The starting design is a 124-residue nanobody modelled against a WYL domain-containing protein from Sphingomonadales, possibly a single domain of it. Nothing here has been measured: the structures and the outcomes are all computed predictions.

Target: MLFENDNGAETALREGIARKRCVSAVYNKRTVIVAPHQMFERHGDLFVRGVTVEIDGQKPREAKMGTFKLAGLKDVEITRKLFRPQADLLAAAEPHAADNVLTAVS

Starting design: QVQLVESGGGLVQAGDSLTLSCAASGRTDDIIRMGWFRQHPGKEREFVASIAWVSGRTYYADSVKGRFTISRDDVKNMVYLQMNSLKPEDTAVYYCAARVPGRPPHTPGRVDYWGQGTQVTVSS

Co-folded model of the target and the binder:
Amino acid sequence: MLFENDNGAETALREGIARKRCVSAVYNKRTVIVAPHQMFERHGDLFVRGVTVEIDGQKPREAKMGTFKLAGLKDVEITRKLFRPQADLLAAAEPHAADNVLTAVS
Amino acid sequence: QVQLVESGGGLVQAGDSLTLSCAASGRTDDIIRMGWFRQHPGKEREFVASIAWVSGRTYYADSVKGRFTISRDDVKNMVYLQMNSLKPEDTAVYYCAARVPGRPPHTPGRVDYWGQGTQVTVSS
Repeated sequence: MLFENDNGAETALREGIARKRCVSAVYNKRTVIVAPHQMFERHGDLFVRGVTVEIDGQKPREAKMGTFKLAGLKDVEITRKLFRPQADLLAAAEPHAADNVLTAVS
Repeated sequence: QVQLVESGGGLVQAGDSLTLSCAASGRTDDIIRMGWFRQHPGKEREFVASIAWVSGRTYYADSVKGRFTISRDDVKNMVYLQMNSLKPEDTAVYYCAARVPGRPPHTPGRVDYWGQGTQVTVSS
């Protein structure tokens, strides 16, 4: 038995960035909780830079800024969990010349 | 753990309205989506409606659009299903459902917790 999914991954991630709230998603058949920091377009695809705070309920050993292709994220939902932006990790993320930043934490 | 308790079911006539309630207790701050499913006699459970907790965004099965409205009360951790223009075809056991993050199996849209169910019977 499954909830119907409205397939609103972009909307949920934009809201998570704006509200500084983590999002839940299924990625590579694992459940992740991500603190979304920046959304960008590259060659017509949408991506989000974010810090993974949980994988299958377990916290990673180190905080790292990852890059997620939106098309690879399923069941994206904003959670109640707030985060503080990690501006140093975002600034250290190497931008690609083709990246078109759409929104970011402020 | 989350516990879900439904109430408000009963016997009504076609065209009547009824409001179902679901109270969530336990670790309710983990809830990210709540909703309603129903089970007709001899059938599998089917999706009725859901609400994303933070955004308030709703989704409805086609068979209930325009007649049913899902809503929530953040403070009380309550979810409501307002059922209007009821038909005999709406006769079913209605189940409250909830989703939390980080639970196996890792199937998109999974239900993590169920209520006990409440009977709704609509006579013609």

Numbering runs sequentially along each chain, not by an antibody scheme. The nanobody surrounds F3, near the target's N-terminus, with R33 from CDR1, S50 from CDR2, A97, R99 and V111 from CDR3, and framework F37 and F47. Binder R33 also forms a salt bridge with target E77. Further along, binder W53 lies against target R80, and binder V54 against target R19, R21 and I78 to R80. Each design is compared with the parent sequence, meaning the best one so far.

The S50D variant shows essentially unchanged predicted binding. Like the serine, the aspartate in CDR2 rests against target F3, and it adds a hydrogen bond to that residue's backbone. The cost of taking a carboxylate out of water may cancel the benefit. The starting design remains the parent sequence.

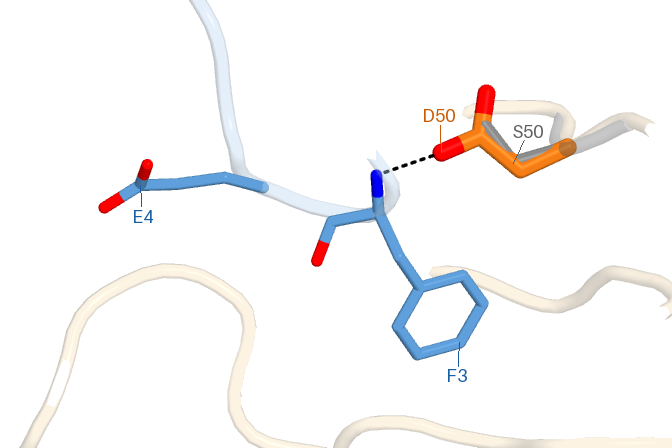
S50D near target F3 and E4, with the old binder laid onto the new pose; in close-ups the old side chain is gray, the new one orange and target residues blue. Each close-up shows one of several predicted models, with close polar atoms joined by dashes; the text counts only contacts that most of the models share.

G35L+R110G leaves the nanobody a far weaker binder in the prediction. G35 in CDR1 and R110 in CDR3 each only graze target F3 in the parent sequence, and the variant has no reliable pose from which to read new contacts. One edit adds bulk and the other loosens a loop, but their effects cannot be separated. Both are dropped.

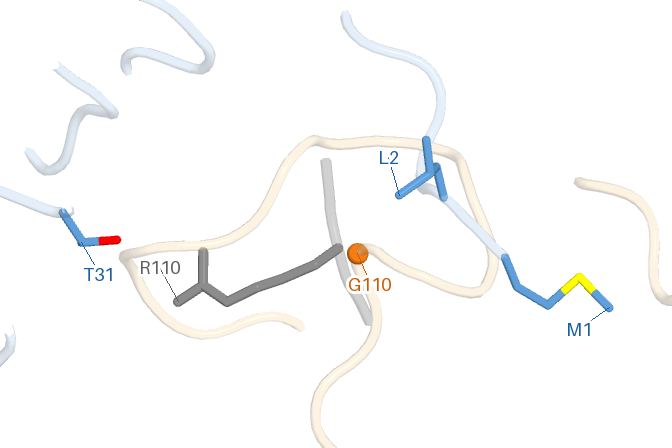
R110G with target M1, L2 and T31, the variant laid onto the earlier design's pose.

If R110L is introduced, binding is expected to stay about the same. The leucine settles against target L2, where the arginine only brushed target F3. In this pose the position apparently has little need for a charge and gains little from a hydrophobic contact, so the arginine stays.

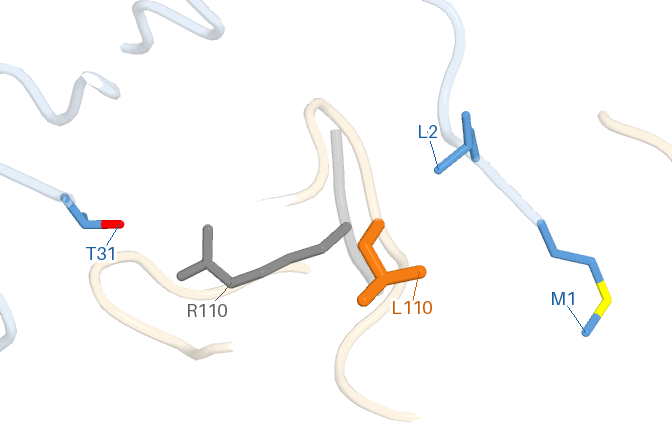
R110L with target M1, L2 and T31.

G35E is classed as affinity-reducing in the prediction. The glycine sits just within reach of target F3, and with glutamate there the complex cannot be placed with confidence. A charge so near the aromatic ring may be hard to accommodate, though no contacts are available to confirm that. The edit is discarded.

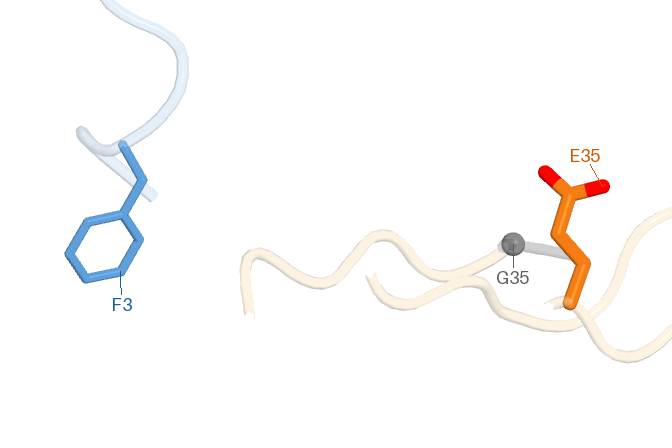
G35E beside target F3.

The T28Y variant shows much the same computed binding. This CDR1 position hydrogen-bonds to target R80 through its backbone, which tyrosine does as well as threonine. The ring finds no partner of its own, and the edit is not kept.

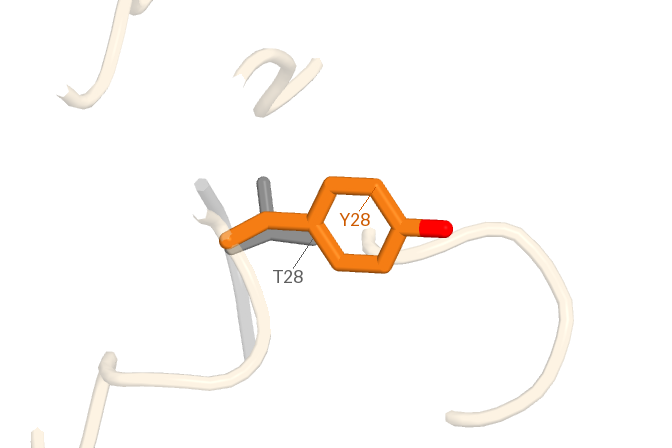
T28Y, with no target residue close enough to be drawn.

G109W leaves a weaker binder, as modelled. The glycine in CDR3 makes a main-chain hydrogen bond with the backbone of target F3. Tryptophan gives that up and leans on target L2, while binder V54 loses touch with target T79. The ring is probably too large for so close an approach, and the parent sequence stands.

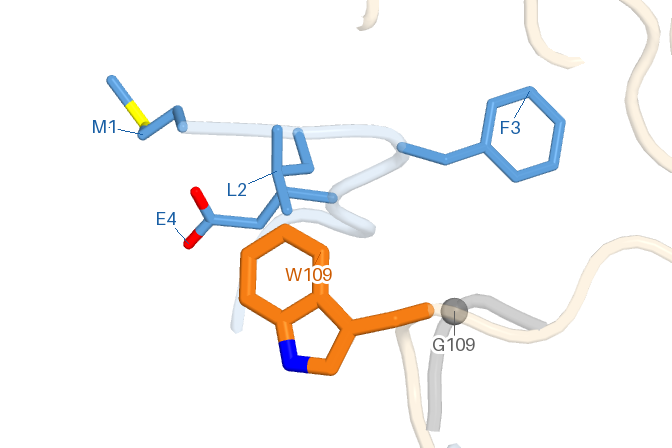
G109W with target M1, L2, F3 and E4, the old binder laid onto the new pose.

With R57K+G109A, binding is predicted to stay about level. Either basic residue at CDR2 position 57 makes only glancing contact near target D6. Alanine at 109 also loses the bond to the target F3 backbone, but binder S50 picks up one to the backbone of target L2, which may compensate. Neither edit is carried forward.

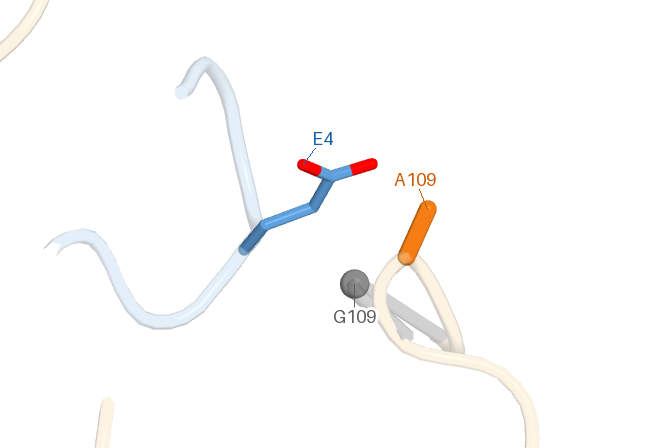
G109A near target E4, the old binder laid onto the new pose.

A97L is predicted to be strongly affinity-enhancing. Both residues, at the base of CDR3, contact target F3, but leucine offers the ring more hydrophobic surface, and the pose shifts. In CDR1, binder R27 gains a salt bridge with target E54, and binder D29 pairs its backbone with those of target R80 and K81. Binder I32 and V54 leave target T79, and binder V54 also leaves target R80.

In the new arrangement, binder R110 forms salt bridges with target D75 and E77, and the backbone of binder G109 bonds to target T31. My reading is that a fuller pocket around target F3 reseats the nanobody, so the benefit spreads well beyond one side chain. This becomes the parent sequence.

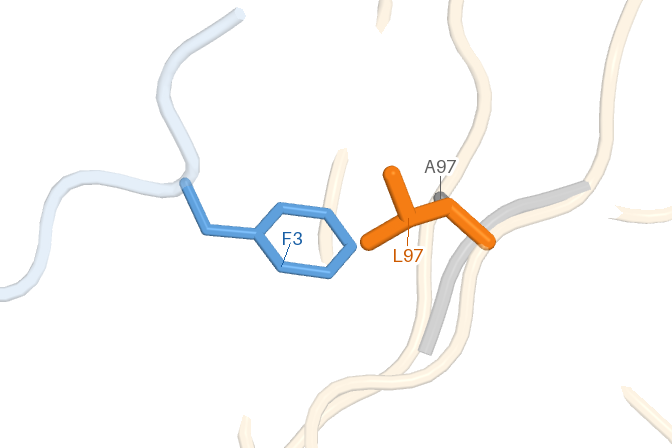
A97L beside target F3, the old binder laid onto the new pose.

The G109S variant shows far poorer predicted binding. The serine hydrogen-bonds to target D75, but the glycine's backbone bond to target T31 is gone. Binder G102 also loses its bond to target T31, and binder P108 comes away from target R30. New contacts from binder F47 to target M1 and binder R57 to target D6 do not make up for this. The reseated CDR3 seems to rely on glycine's small size or backbone freedom, and the glycine is retained.

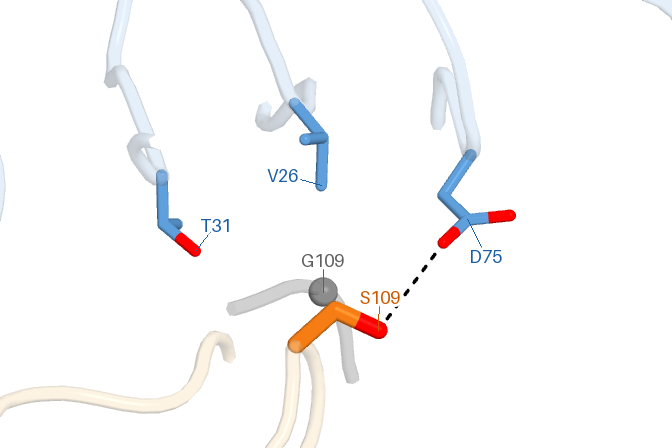
G109S with target V26, T31 and D75.

L97A+R110N leaves a much weaker binder in the model. Alanine still touches target F3, but the pose moves again, and the bonds from binder R27 and D29 vanish as several starting contacts return. Asparagine at 110 has neither of the arginine's salt bridges and merely skims the target's N-terminus. Undoing A97L could explain much of the loss, so the share due to R110N is unknown. The parent sequence is unchanged.

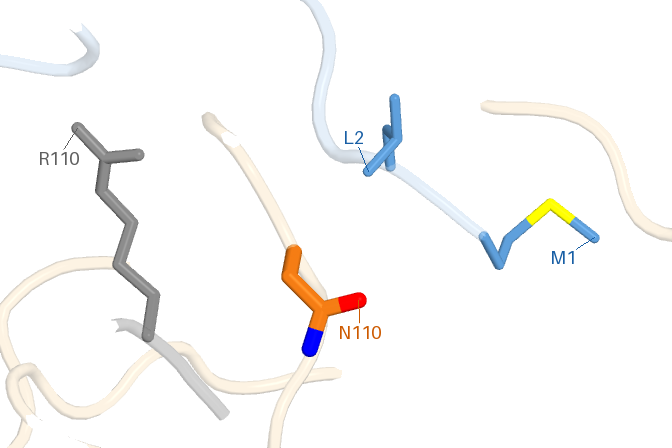
R110N with target M1 and L2, the old binder laid onto the new pose.

If R33K is introduced, binding is expected to improve. In the parent sequence this arginine no longer pairs with target E77; it lies against target F3 and bonds to the backbone of target E4. Lysine keeps both contacts and adds a hydrogen bond to the target F3 backbone. Its compact amino group may fit this stretch of main chain better than a broad guanidinium does. R33K joins A97L in the parent sequence.

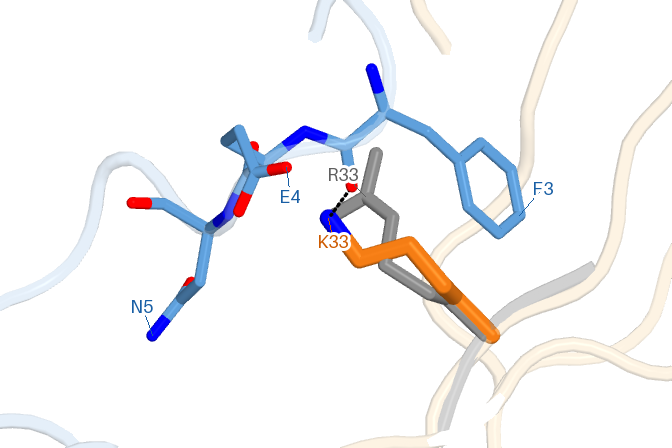
R33K with target F3, E4 and N5.

S55V+T107L comes out as affinity-enhancing in the prediction. In CDR2, serine hardly reaches E15 and R19 on the target's helix, whereas valine nestles against both, plausibly using the aliphatic parts of their side chains. In CDR3, leucine meets target D56, where threonine had no lasting contact. Binder V54 regains target R80, while binder G102, P104 and P108 let go of target T31, D56 and K29, respectively. Neither edit can be credited alone, and both enter the parent sequence.

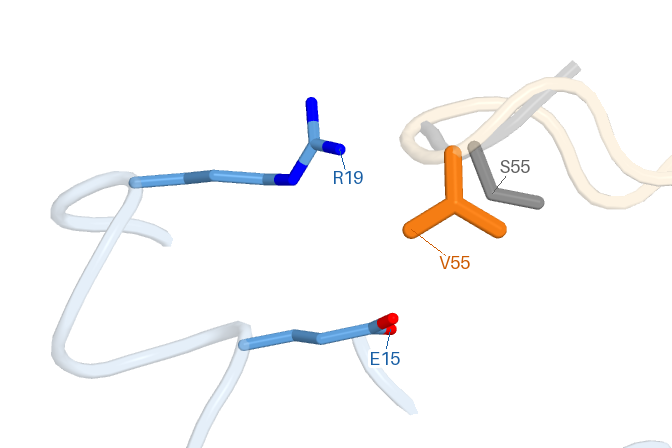
S55V against target E15 and R19.

The K33R+R110N variant shows poorer computed binding. Arginine at 33 trades the lysine's contact with target F3 for one with target L2 and a salt bridge to target E77. Asparagine at 110 gives up the salt bridges to target D75 and E77 and only grazes that acidic patch. Both changes could contribute, since one reverses an earlier gain and the other removes a well-placed charge. Neither is kept.

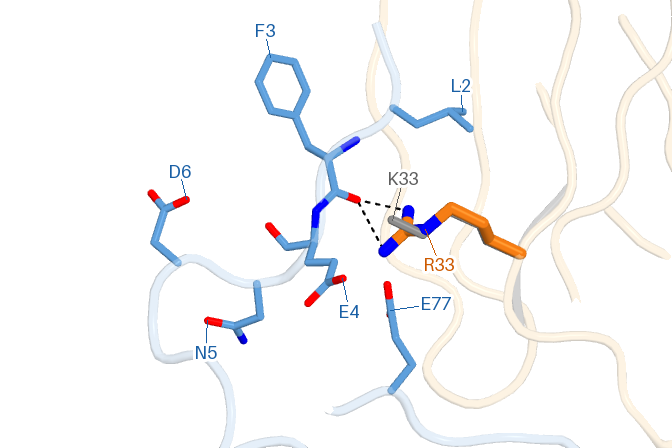
K33R with target L2 to D6 and E77.

D30L leaves an about equally good binder, by prediction. The CDR1 aspartate scarcely meets target T79, while leucine lies against both target T79 and K81. Neighbouring binder D29 loses its packing against target K81, however, so the edit may simply exchange one contact for another. The aspartate stays.

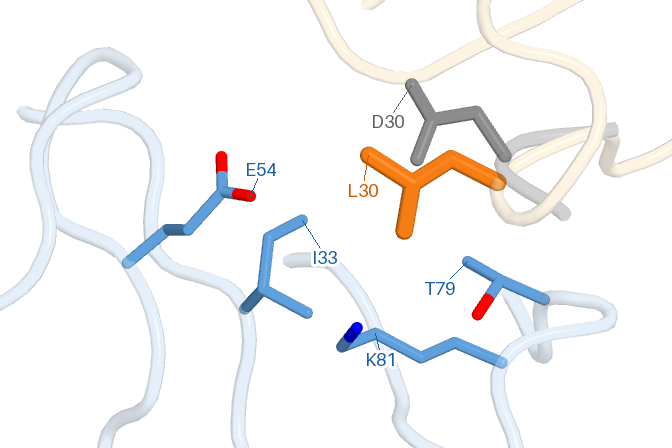
D30L with target I33, E54, T79 and K81.

With Y59H+L107V, modelled binding stays about the same. The CDR2 tyrosine has no persistent contact in this pose, and histidine just brushes target D6. The shorter valine falls away from target D56, but binder G102, P104 and P108 recover the contacts they lost earlier. CDR3 thus seems to have two comparable ways of lying on this surface. The parent sequence is retained.

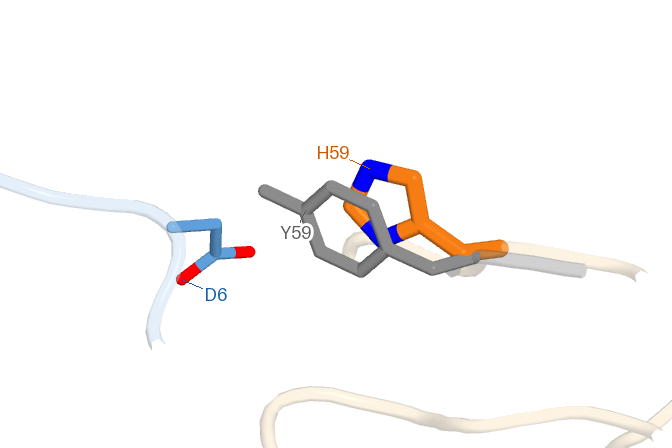
Y59H near target D6.

G35L is affinity-neutral in the prediction. The glycine is marginally in contact with target F3, and leucine makes no consistent contact with the target. Elsewhere, binder D29 gains a salt bridge to target K81, binder G102 bonds to target T31, and binder P104 replaces L107 against target D56. Bulk at 35 is therefore tolerated here, though this need not hold in the starting design, where G35L came paired with R110G. The edit is not adopted.

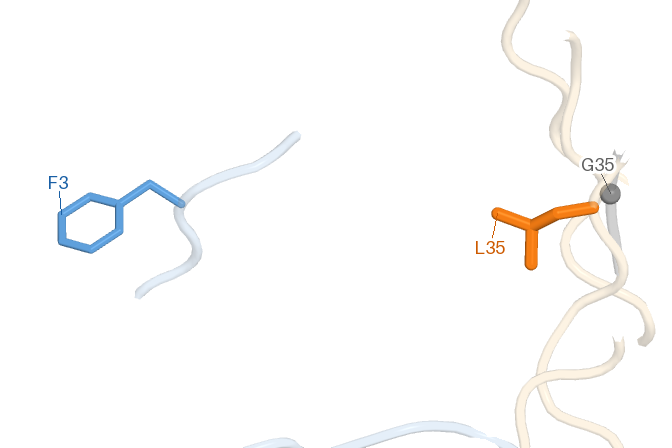
G35L near target F3.

The best design overall is R33K+S55V+A97L+T107L. Its interface is modelled with confidence, and it is predicted to bind far better than the starting design.

Final design: QVQLVESGGGLVQAGDSLTLSCAASGRTDDIIKMGWFRQHPGKEREFVASIAWVVGRTYYADSVKGRFTISRDDVKNMVYLQMNSLKPEDTAVYYCLARVPGRPPHLPGRVDYWGQGTQVTVSS

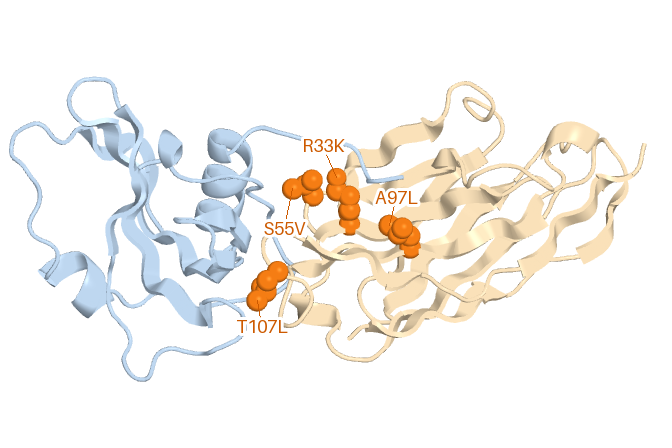
The whole final complex, with the target pale blue, the binder pale orange and the side chains that differ from the start as orange spheres.

For this target, the predictions favor first a snug enclosure of its F3, built from binder K33, F37, S50, L97 and R99. Leucine at 97 gives the largest gain, and lysine is preferred to arginine at 33 in the resulting pose. The next anchor is target R80 and K81, held by the CDR1 backbone at binder positions 28, 29 and 31, with binder W53, V54, D74 and N77 also gathered around target R80. Basic side chains suit the target's acidic patches, with binder R27 and R103 at target E54 and binder R110 at target D75 and E77. Hydrophobic residues at binder 55 and 107 are favored as a pair, although the leucine at 107 looks replaceable.

The predictions argue for keeping glycine at binder 109, where alanine was tolerated only in a double edit in the starting pose, and tryptophan and serine both fared worse. They also argue against glutamate at 35 and, less cleanly, against losing the arginine at 110 once it reaches the acidic patch. Extra contacts at the rim earn little when they displace ones already there.